A surface that mixes charged and polar groups with small nonpolar patches sets a binder two tasks: to cover the hydrocarbon, and to replace the water that each buried polar group gives up. Here that surface belongs to a Protein NO VEIN C-terminal domain-containing protein from Actinomycetes, and the binder is an antibody Fv.

Target sequence: MPEIVSNRAVEQAAIEYVIAREREEGRLARDTRGTGAAADVDSPPRTIEVKAYGRSARGTDLWLEVRQIEEARRNPDFYIYVVENVRQGSPELFTLKVLGGQRLVHLIQRAKEQRYYTVPWPVADYDAG

Starting design: VH: QVQLVQSGAEVKKPGASVKVSCKASGYTFTDYTMHWVRQAPGQGLEWMGYIMPLNGAAKYHQNFKDRVTMTRDTSISTAYMELSRLRSDDTAVYYCARSLHEPADHDAMGYWGQGTTVTVSS VL: DIVMSQSPSSLSASVGDRVTITCKSSQSLYLFEQNKNMLAWYQQKPGKSPKLLIYWADTLQSGVPDRFSGSGSGTDFTLTISSLQPEDFATYYCQQSKNGYTFGQGTKLEIK

In silico complex, binder last:
Amino acid sequence: MPEIVSNRAVEQAAIEYVIAREREEGRLARDTRGTGAAADVDSPPRTIEVKAYGRSARGTDLWLEVRQIEEARRNPDFYIYVVENVRQGSPELFTLKVLGGQRLVHLIQRAKEQRYYTVPWPVADYDAG
Amino acid sequence: QVQLVQSGAEVKKPGASVKVSCKASGYTFTDYTMHWVRQAPGQGLEWMGYIMPLNGAAKYHQNFKDRVTMTRDTSISTAYMELSRLRSDDTAVYYCARSLHEPADHDAMGYWGQGTTVTVSS
Amino acid sequence: DIVMSQSPSSLSASVGDRVTITCKSSQSLYLFEQNKNMLAWYQQKPGKSPKLLIYWADTLQSGVPDRFSGSGSGTDFTLTISSLQPEDFATYYCQQSKNGYTFGQGTKLEIK
Repeated sequence: MPEIVSNRAVEQAAIEYVIAREREEGRLARDTRGTGAAADVDSPPRTIEVKAYGRSARGTDLWLEVRQIEEARRNPDFYIYVVENVRQGSPELFTLKVLGGQRLVHLIQRAKEQRYYTVPWPVADYDAG
Repeated sequence: QVQLVQSGAEVKKPGASVKVSCKASGYTFTDYTMHWVRQAPGQGLEWMGYIMPLNGAAKYHQNFKDRVTMTRDTSISTAYMELSRLRSDDTAVYYCARSLHEPADHDAMGYWGQGTTVTVSS
Repeated sequence: DIVMSQSPSSLSASVGDRVTITCKSSQSLYLFEQNKNMLAWYQQKPGKSPKLLIYWADTLQSGVPDRFSGSGSGTDFTLTISSLQPEDFATYYCQQSKNGYTFGQGTKLEIK
């Protein structure tokens, strides 16, 4: 389960950074969030999941959804970009780790499945207590 | 000693399929990417695709993706390339080639099989 | 696709000569995540499999004589043979691995 340090503003900044970096590399990157795709950014030939950290991811587990694990196994062009140091706000000071290909496949061999339940908590129920 | 030994020469008719094998020894088969490269008579080298033997995932060059299938059998350390709907311009020597490093991402092809001649003629 | 162009397409030289072969790519071959240029050089003799000479543009493969060297970055790369030997007459290929895998058309090096 991702830590609460990730939020929408941190995620958005990381996505924008990744798209800019991909365009500097000559790839036609675009945001694909909300399209049902397994990845956040399409940057042909790469499909990229972005993991954004306000500070460092060093020494923490990467949290991947089952569909992301499955995509990494079947798609040689599936990547995970880890963007760190996002909370301070200046993109020039962000750091980037790139995981893909055989490196990613080897890494996820050690994945441990975690199970949890989500429990809906409607506003009416919340407000009644 | 890294060694890649390919299956023998094949003569096929147009429309048929060919399956070339590449038996690996001298290293851990699942640690490195296996490429397939072909060379038509008097021509240069043409990359066809690769397979990651650990999980069997493959990537094919656009020119071949509708006709090529790359597989492996990890129990005998063997990679396979099958090309279907053969045409006369598929006549070539077909090579398997192992990546140089682990991890193999974006890597050079460090070790090559001896090649398998496939001749497609009516 | 990244297009690889070699020049010259063929070359005649004598034993002892210094030989230079160039390779140009349609896009930069620099890969940020590895901080290397994804360019390799191969030698192929008639009837034989290709043999890797150089990877990462300038790194000599183990067992390859040090008269072979590679240089360049971005889109322009060079293979140099400093003092040509009889066994160096072959066809040479460059190859990019940044985005897919693409070989140059080859340079045939012949005895003069």

All structures and binding outcomes below are computed predictions, not measurements. Binder residues are marked HC (heavy chain) or LC (light chain), and numbering runs sequentially along each chain rather than by an antibody convention.

Initially, all three HC binding loops meet target Gln102, on a helix, while the LC forms salt bridges with target Glu25 and Arg46. Each mutant is made from, and compared with, the best design so far, called the baseline.

The first mutant changes HC Met52 to Phe, and the predicted verdict is neutral for binding. Methionine lies against target Pro76, Gln102 and Val105, whereas the ring keeps only Gln102. The baseline stands.

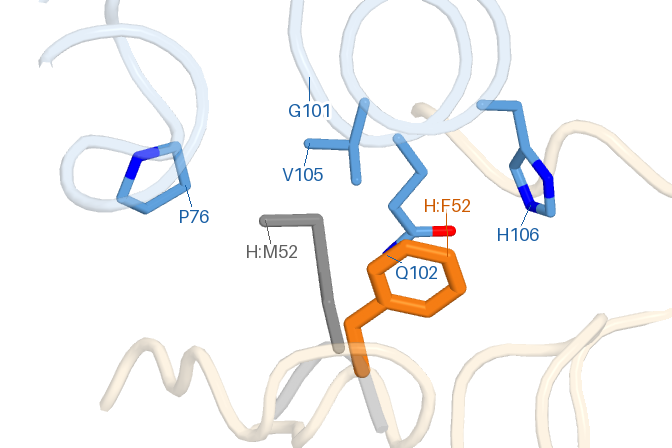
HC Met52 to Phe, with the old side chain gray, the new one orange, and target Pro76, Gln102, Val105 and their neighbors blue. The close-ups each come from a single predicted structure, whose polar contacts are dashed; the text goes by what most predictions agree on, which may be fewer bonds.

The HC Pro103 to Leu mutant shows far better predicted binding. In the third HC loop, proline touches only target Arg103, while leucine also reaches His106. Nearby hydrogen bonds rearrange, with HC Asp105 trading the target Gln102 backbone for Tyr79. Longer reach or release from proline's backbone constraint may explain the gain. This mutant becomes the baseline.

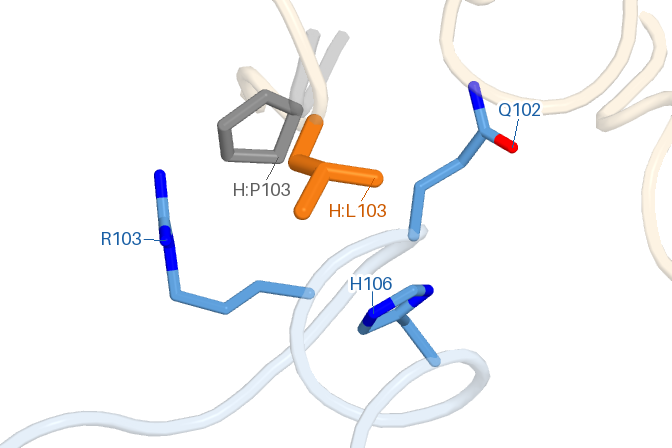
HC Pro103 to Leu, beside target Gln102, Arg103 and His106.

In the LC Glu33 to Asn mutant, modelled recognition of the target is poorer than in the baseline. The amide relieves a close approach of like charges at target Glu25 and still touches Val98, but loses the salt bridge to Arg46. The bridge from LC Lys98 to target Glu25 also goes, as do LC Phe32's contacts with target Arg21 and Leu96. These losses probably outweigh the relief, and glutamate stays.

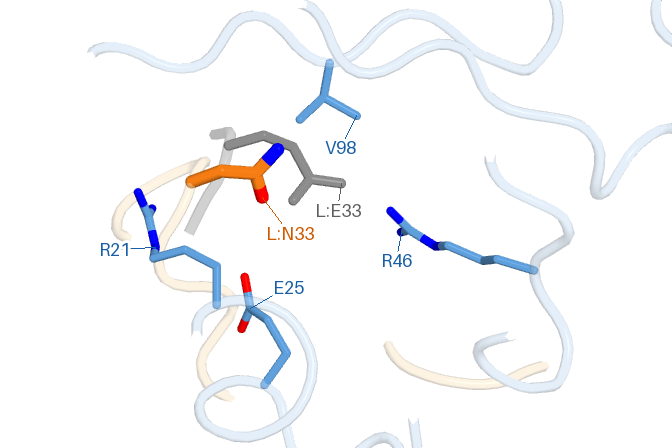
LC Glu33 to Asn, with target Arg21, Glu25, Arg46 and Val98.

For HC Tyr32 to Leu, the bottom line is essentially unaffected predicted binding. This first-loop position loses its backbone hydrogen bond to target Gln102, but HC Asp31 picks one up, perhaps compensating. Tyrosine is retained.

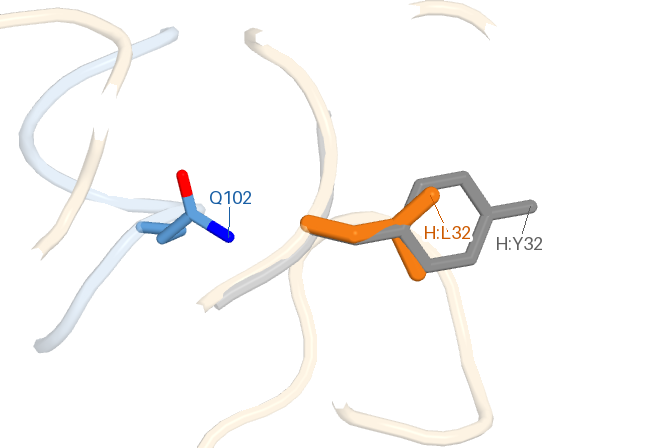
HC Tyr32 to Leu, near target Gln102.

Following HC Met52 to Phe, now made alongside HC Leu103, the binder is expected to hold the target more tightly. The ring keeps methionine's current contacts with target Pro76, Gly101 and Gln102 and adds Val105, while HC Ala57 settles against target Pro76. Since this edit was neutral earlier, the ring's fit seems to depend on the neighboring loop. Phenylalanine joins the baseline.

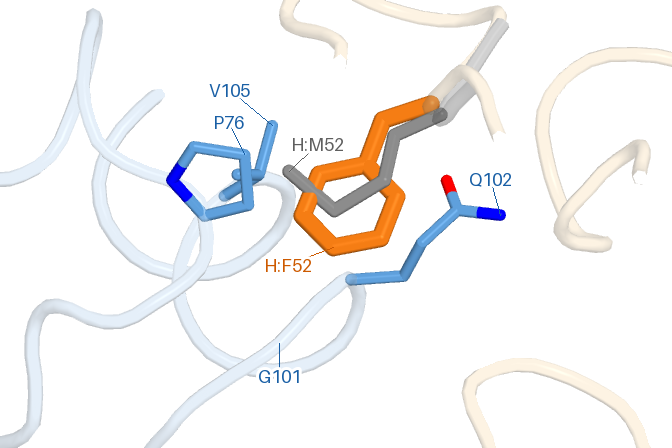
HC Met52 to Phe, among target Pro76, Gly101, Gln102 and Val105.

Adding HC Leu54 to Thr should, by prediction, make binding little different. Threonine preserves the contacts with target Val105, His106 and Gln109 and hydrogen-bonds to Gln102 and His106, although HC Asp31 loses its bond to that histidine. The new bonds may merely repay that loss and the cost of shedding water. Leucine remains.

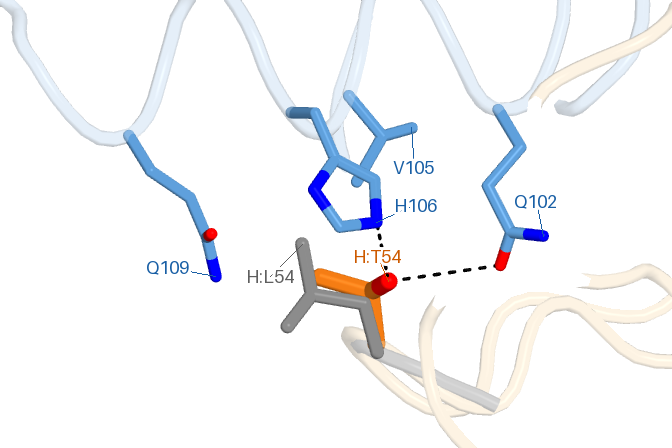
HC Leu54 to Thr, with target Gln102, Val105, His106 and Gln109.

The next mutant pairs HC Thr33 to Asn with HC Leu103 to Asp, and the computed verdict is strongly destabilizing for binding. In the baseline, the threonine hydrogen-bonds to target Gln102 and the leucine rests on target Arg103 and His106. The mutant cannot be placed reliably on the target, so its contacts offer no explanation. Neither edit is kept.

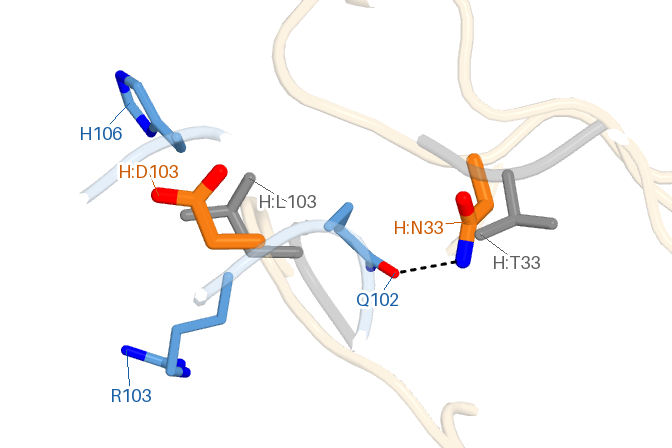
HC Thr33 to Asn and HC Leu103 to Asp, with target Gln102, Arg103 and His106.

The mutant combining HC Pro53 to Thr and HC Met109 to Ile shows better predicted binding. Proline only grazes target Gln102, whereas threonine hydrogen-bonds to it through both backbone and side chain, and the HC Leu54 backbone joins in. HC position 109 has no lasting target contact before or after. Threonine's hydroxyl and backbone NH, both absent from proline, suggest an explanation, but neither edit is tested alone. Both enter the baseline.

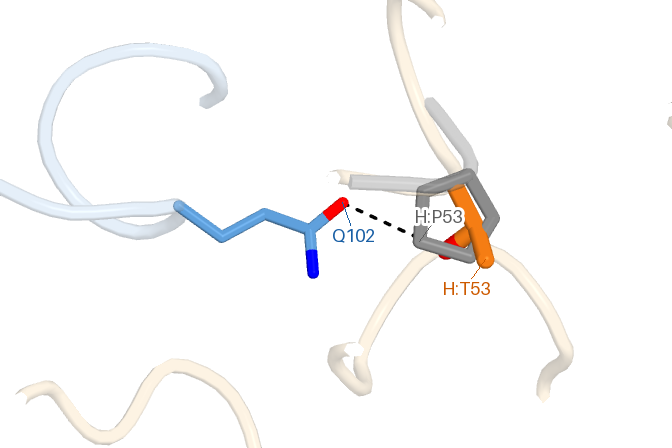
HC Pro53 to Thr, beside target Gln102.

In the HC Phe52 to Leu mutant, predicted recognition falls below that of the baseline. Leucine still meets target Pro76, Gly101 and Gln102 but misses Val105, and HC Tyr50 and HC Ala57 both lose target Pro76. The smaller side chain apparently spans this patch less well, so phenylalanine stays.

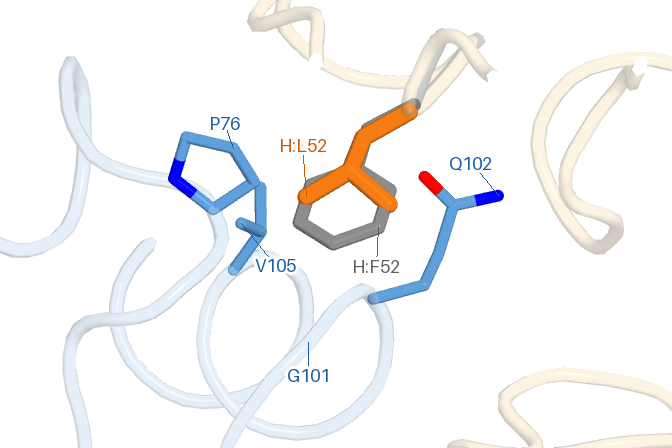
HC Phe52 to Leu, among target Pro76, Gly101, Gln102 and Val105.

The net result of HC Phe52 to His with HC Lys59 to Leu is poorer modelled binding. Histidine touches the same residues as phenylalanine but is more polar, and leucine touches target Pro76 and Asp77 without lysine's salt bridge to the latter. Backbone bonds from HC Thr53 and HC Leu54 to target Gln102 also disappear. Either edit could be responsible, and both are dropped.

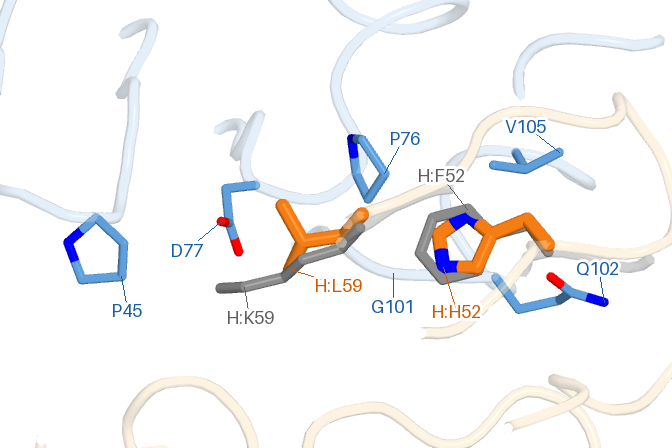
HC Phe52 to His and HC Lys59 to Leu, with target Pro76, Asp77, Gln102 and Val105.

Following HC Tyr32 to Phe and LC Asn99 to Pro, the binder is predicted to bind about as tightly as the baseline. The bond to target Gln102 survives, since it uses the backbone and needs no tyrosine hydroxyl. Proline gives up asparagine's contact with target Pro45 at no evident cost. The baseline is unchanged.

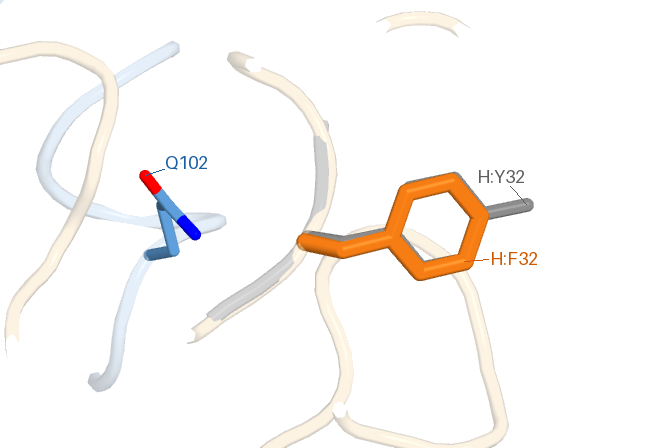
HC Tyr32 to Phe, near target Gln102.

Adding LC Tyr30 to His and LC Asn99 to Val is expected to leave binding much the same. Either ring only brushes target Glu25, and valine loses target Pro45, again suggesting that this contact matters little. Neither edit goes forward.

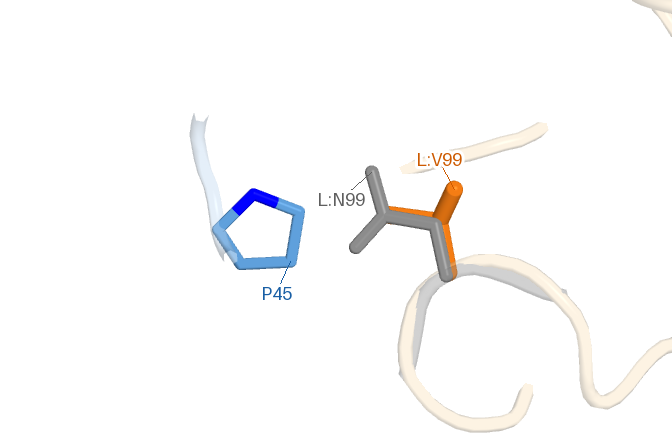
LC Asn99 to Val, near target Pro45.

For LC Tyr30 to His alone, the predicted verdict is neutral. Contact with target Glu25 remains marginal, which fits a position at the rim of the interface. Tyrosine stays.

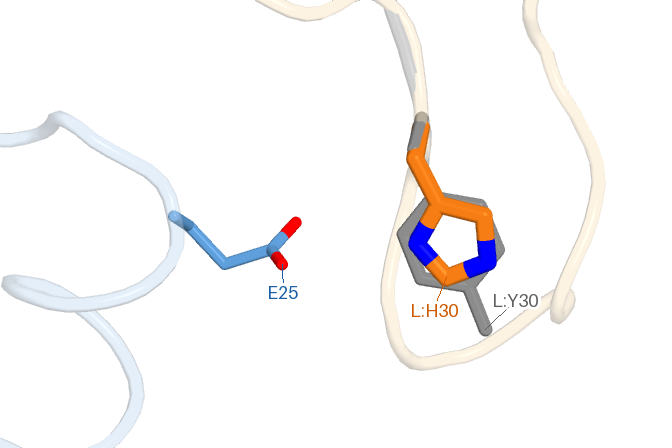
LC Tyr30 to His, near target Glu25.

The HC Phe52 to Val mutant shows far poorer predicted binding. Short, branched valine scarcely reaches target Pro76, Gln102 and Val105, and HC Thr53 and HC Leu54 lose their backbone bonds to target Gln102. The ring, which is retained, may both fill space and hold its loop in position for hydrogen bonding.

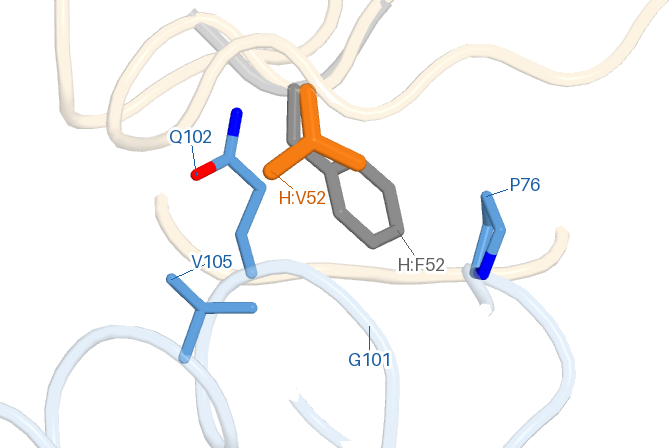
HC Phe52 to Val, among target Pro76, Gly101, Gln102 and Val105.

In the mutant carrying HC Phe52 to Ser and LC Glu33 to Tyr, computed recognition is far poorer than in the baseline. Serine replaces the ring's packing with a hydrogen bond to target Gln102. Tyrosine keeps target Val98 but reduces the Arg46 salt bridge to a hydrogen bond. Earlier mutants suggest that both changes could cost something, though their shares are unknown. Both are discarded.

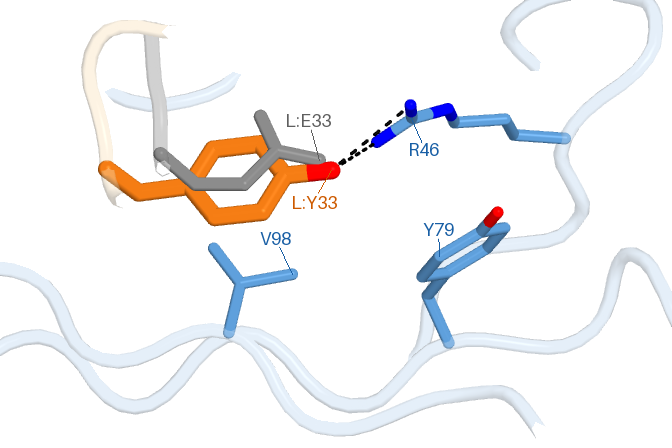
LC Glu33 to Tyr, with target Arg46, Tyr79 and Val98.

The bottom line on HC Leu103 to Asp alone is little change in predicted binding. Aspartate keeps leucine's contacts with target Arg103 and His106 and hydrogen-bonds to Gln102 and His106, while some neighboring bonds are lost. The earlier gain here therefore probably reflects reach or the removal of proline more than hydrophobicity. Suspicion for the earlier paired loss shifts toward HC Thr33 to Asn, although the baseline has since changed. Leucine is kept.

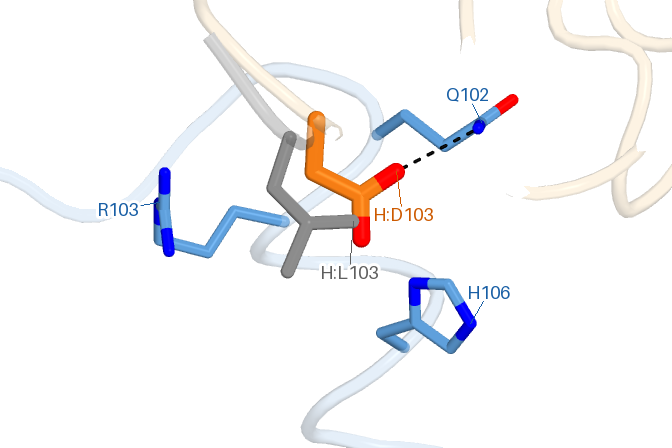
HC Leu103 to Asp, beside target Gln102, Arg103 and His106.

Following HC Leu54 to Gly and HC Asn55 to Trp, the binder is expected to bind less tightly. Glycine gives up leucine's packing against target Val105, His106 and Gln109 and its backbone bond to Gln102. Tryptophan covers target Arg73, Val105 and Gln109 but lacks asparagine's bond to the Arg73 backbone, and HC Phe52 loses target Val105. Moving bulk along the loop seems to disturb its fit, though the edits cannot be separated. The baseline stands.

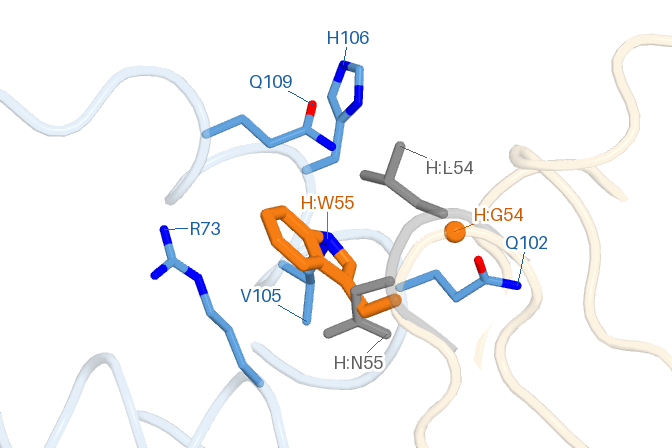
HC Leu54 to Gly and HC Asn55 to Trp, with target Arg73, Gln102, Val105, His106 and Gln109.

The best design overall carries HC Met52 to Phe, HC Pro53 to Thr, HC Pro103 to Leu and HC Met109 to Ile. It is predicted to bind far better than the start, with a confidently modelled interface.

Final design: VH: QVQLVQSGAEVKKPGASVKVSCKASGYTFTDYTMHWVRQAPGQGLEWMGYIFTLNGAAKYHQNFKDRVTMTRDTSISTAYMELSRLRSDDTAVYYCARSLHELADHDAIGYWGQGTTVTVSS VL: DIVMSQSPSSLSASVGDRVTITCKSSQSLYLFEQNKNMLAWYQQKPGKSPKLLIYWADTLQSGVPDRFSGSGSGTDFTLTISSLQPEDFATYYCQQSKNGYTFGQGTKLEIK

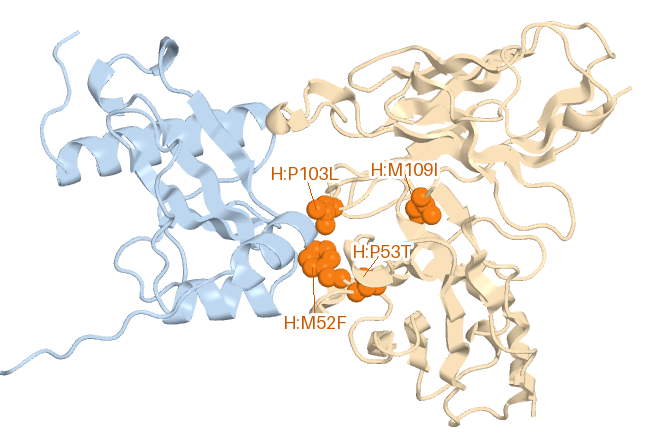
The whole final complex, with the target pale blue, the binder pale orange and the side chains that differ from the start as orange spheres.

The predictions favor a binder that surrounds target Gln102 with hydrogen bonds and covers the nonpolar surface beside it. The second HC loop carries much of this: HC Phe52 spans target Pro76 and Val105, HC Thr53 (tested only with HC Ile109) bonds to target Gln102, and leucine or threonine at HC 54 lies along the helix. At HC 103, leucine and aspartate both reach target His106 and serve similarly. The favored design also pairs LC Glu33, LC Lys98 and HC Lys59 with target Arg46, Glu25 and Asp77, respectively, while HC 32, LC 30 and LC 99 tolerate the replacements tried. The predictions argue against smaller side chains at HC 52, proline at HC 103 and loss of the charge at LC 33 and, less certainly because the edits came in pairs, against glycine at HC 54 or replacing HC Thr33, HC Asn55 or HC Lys59.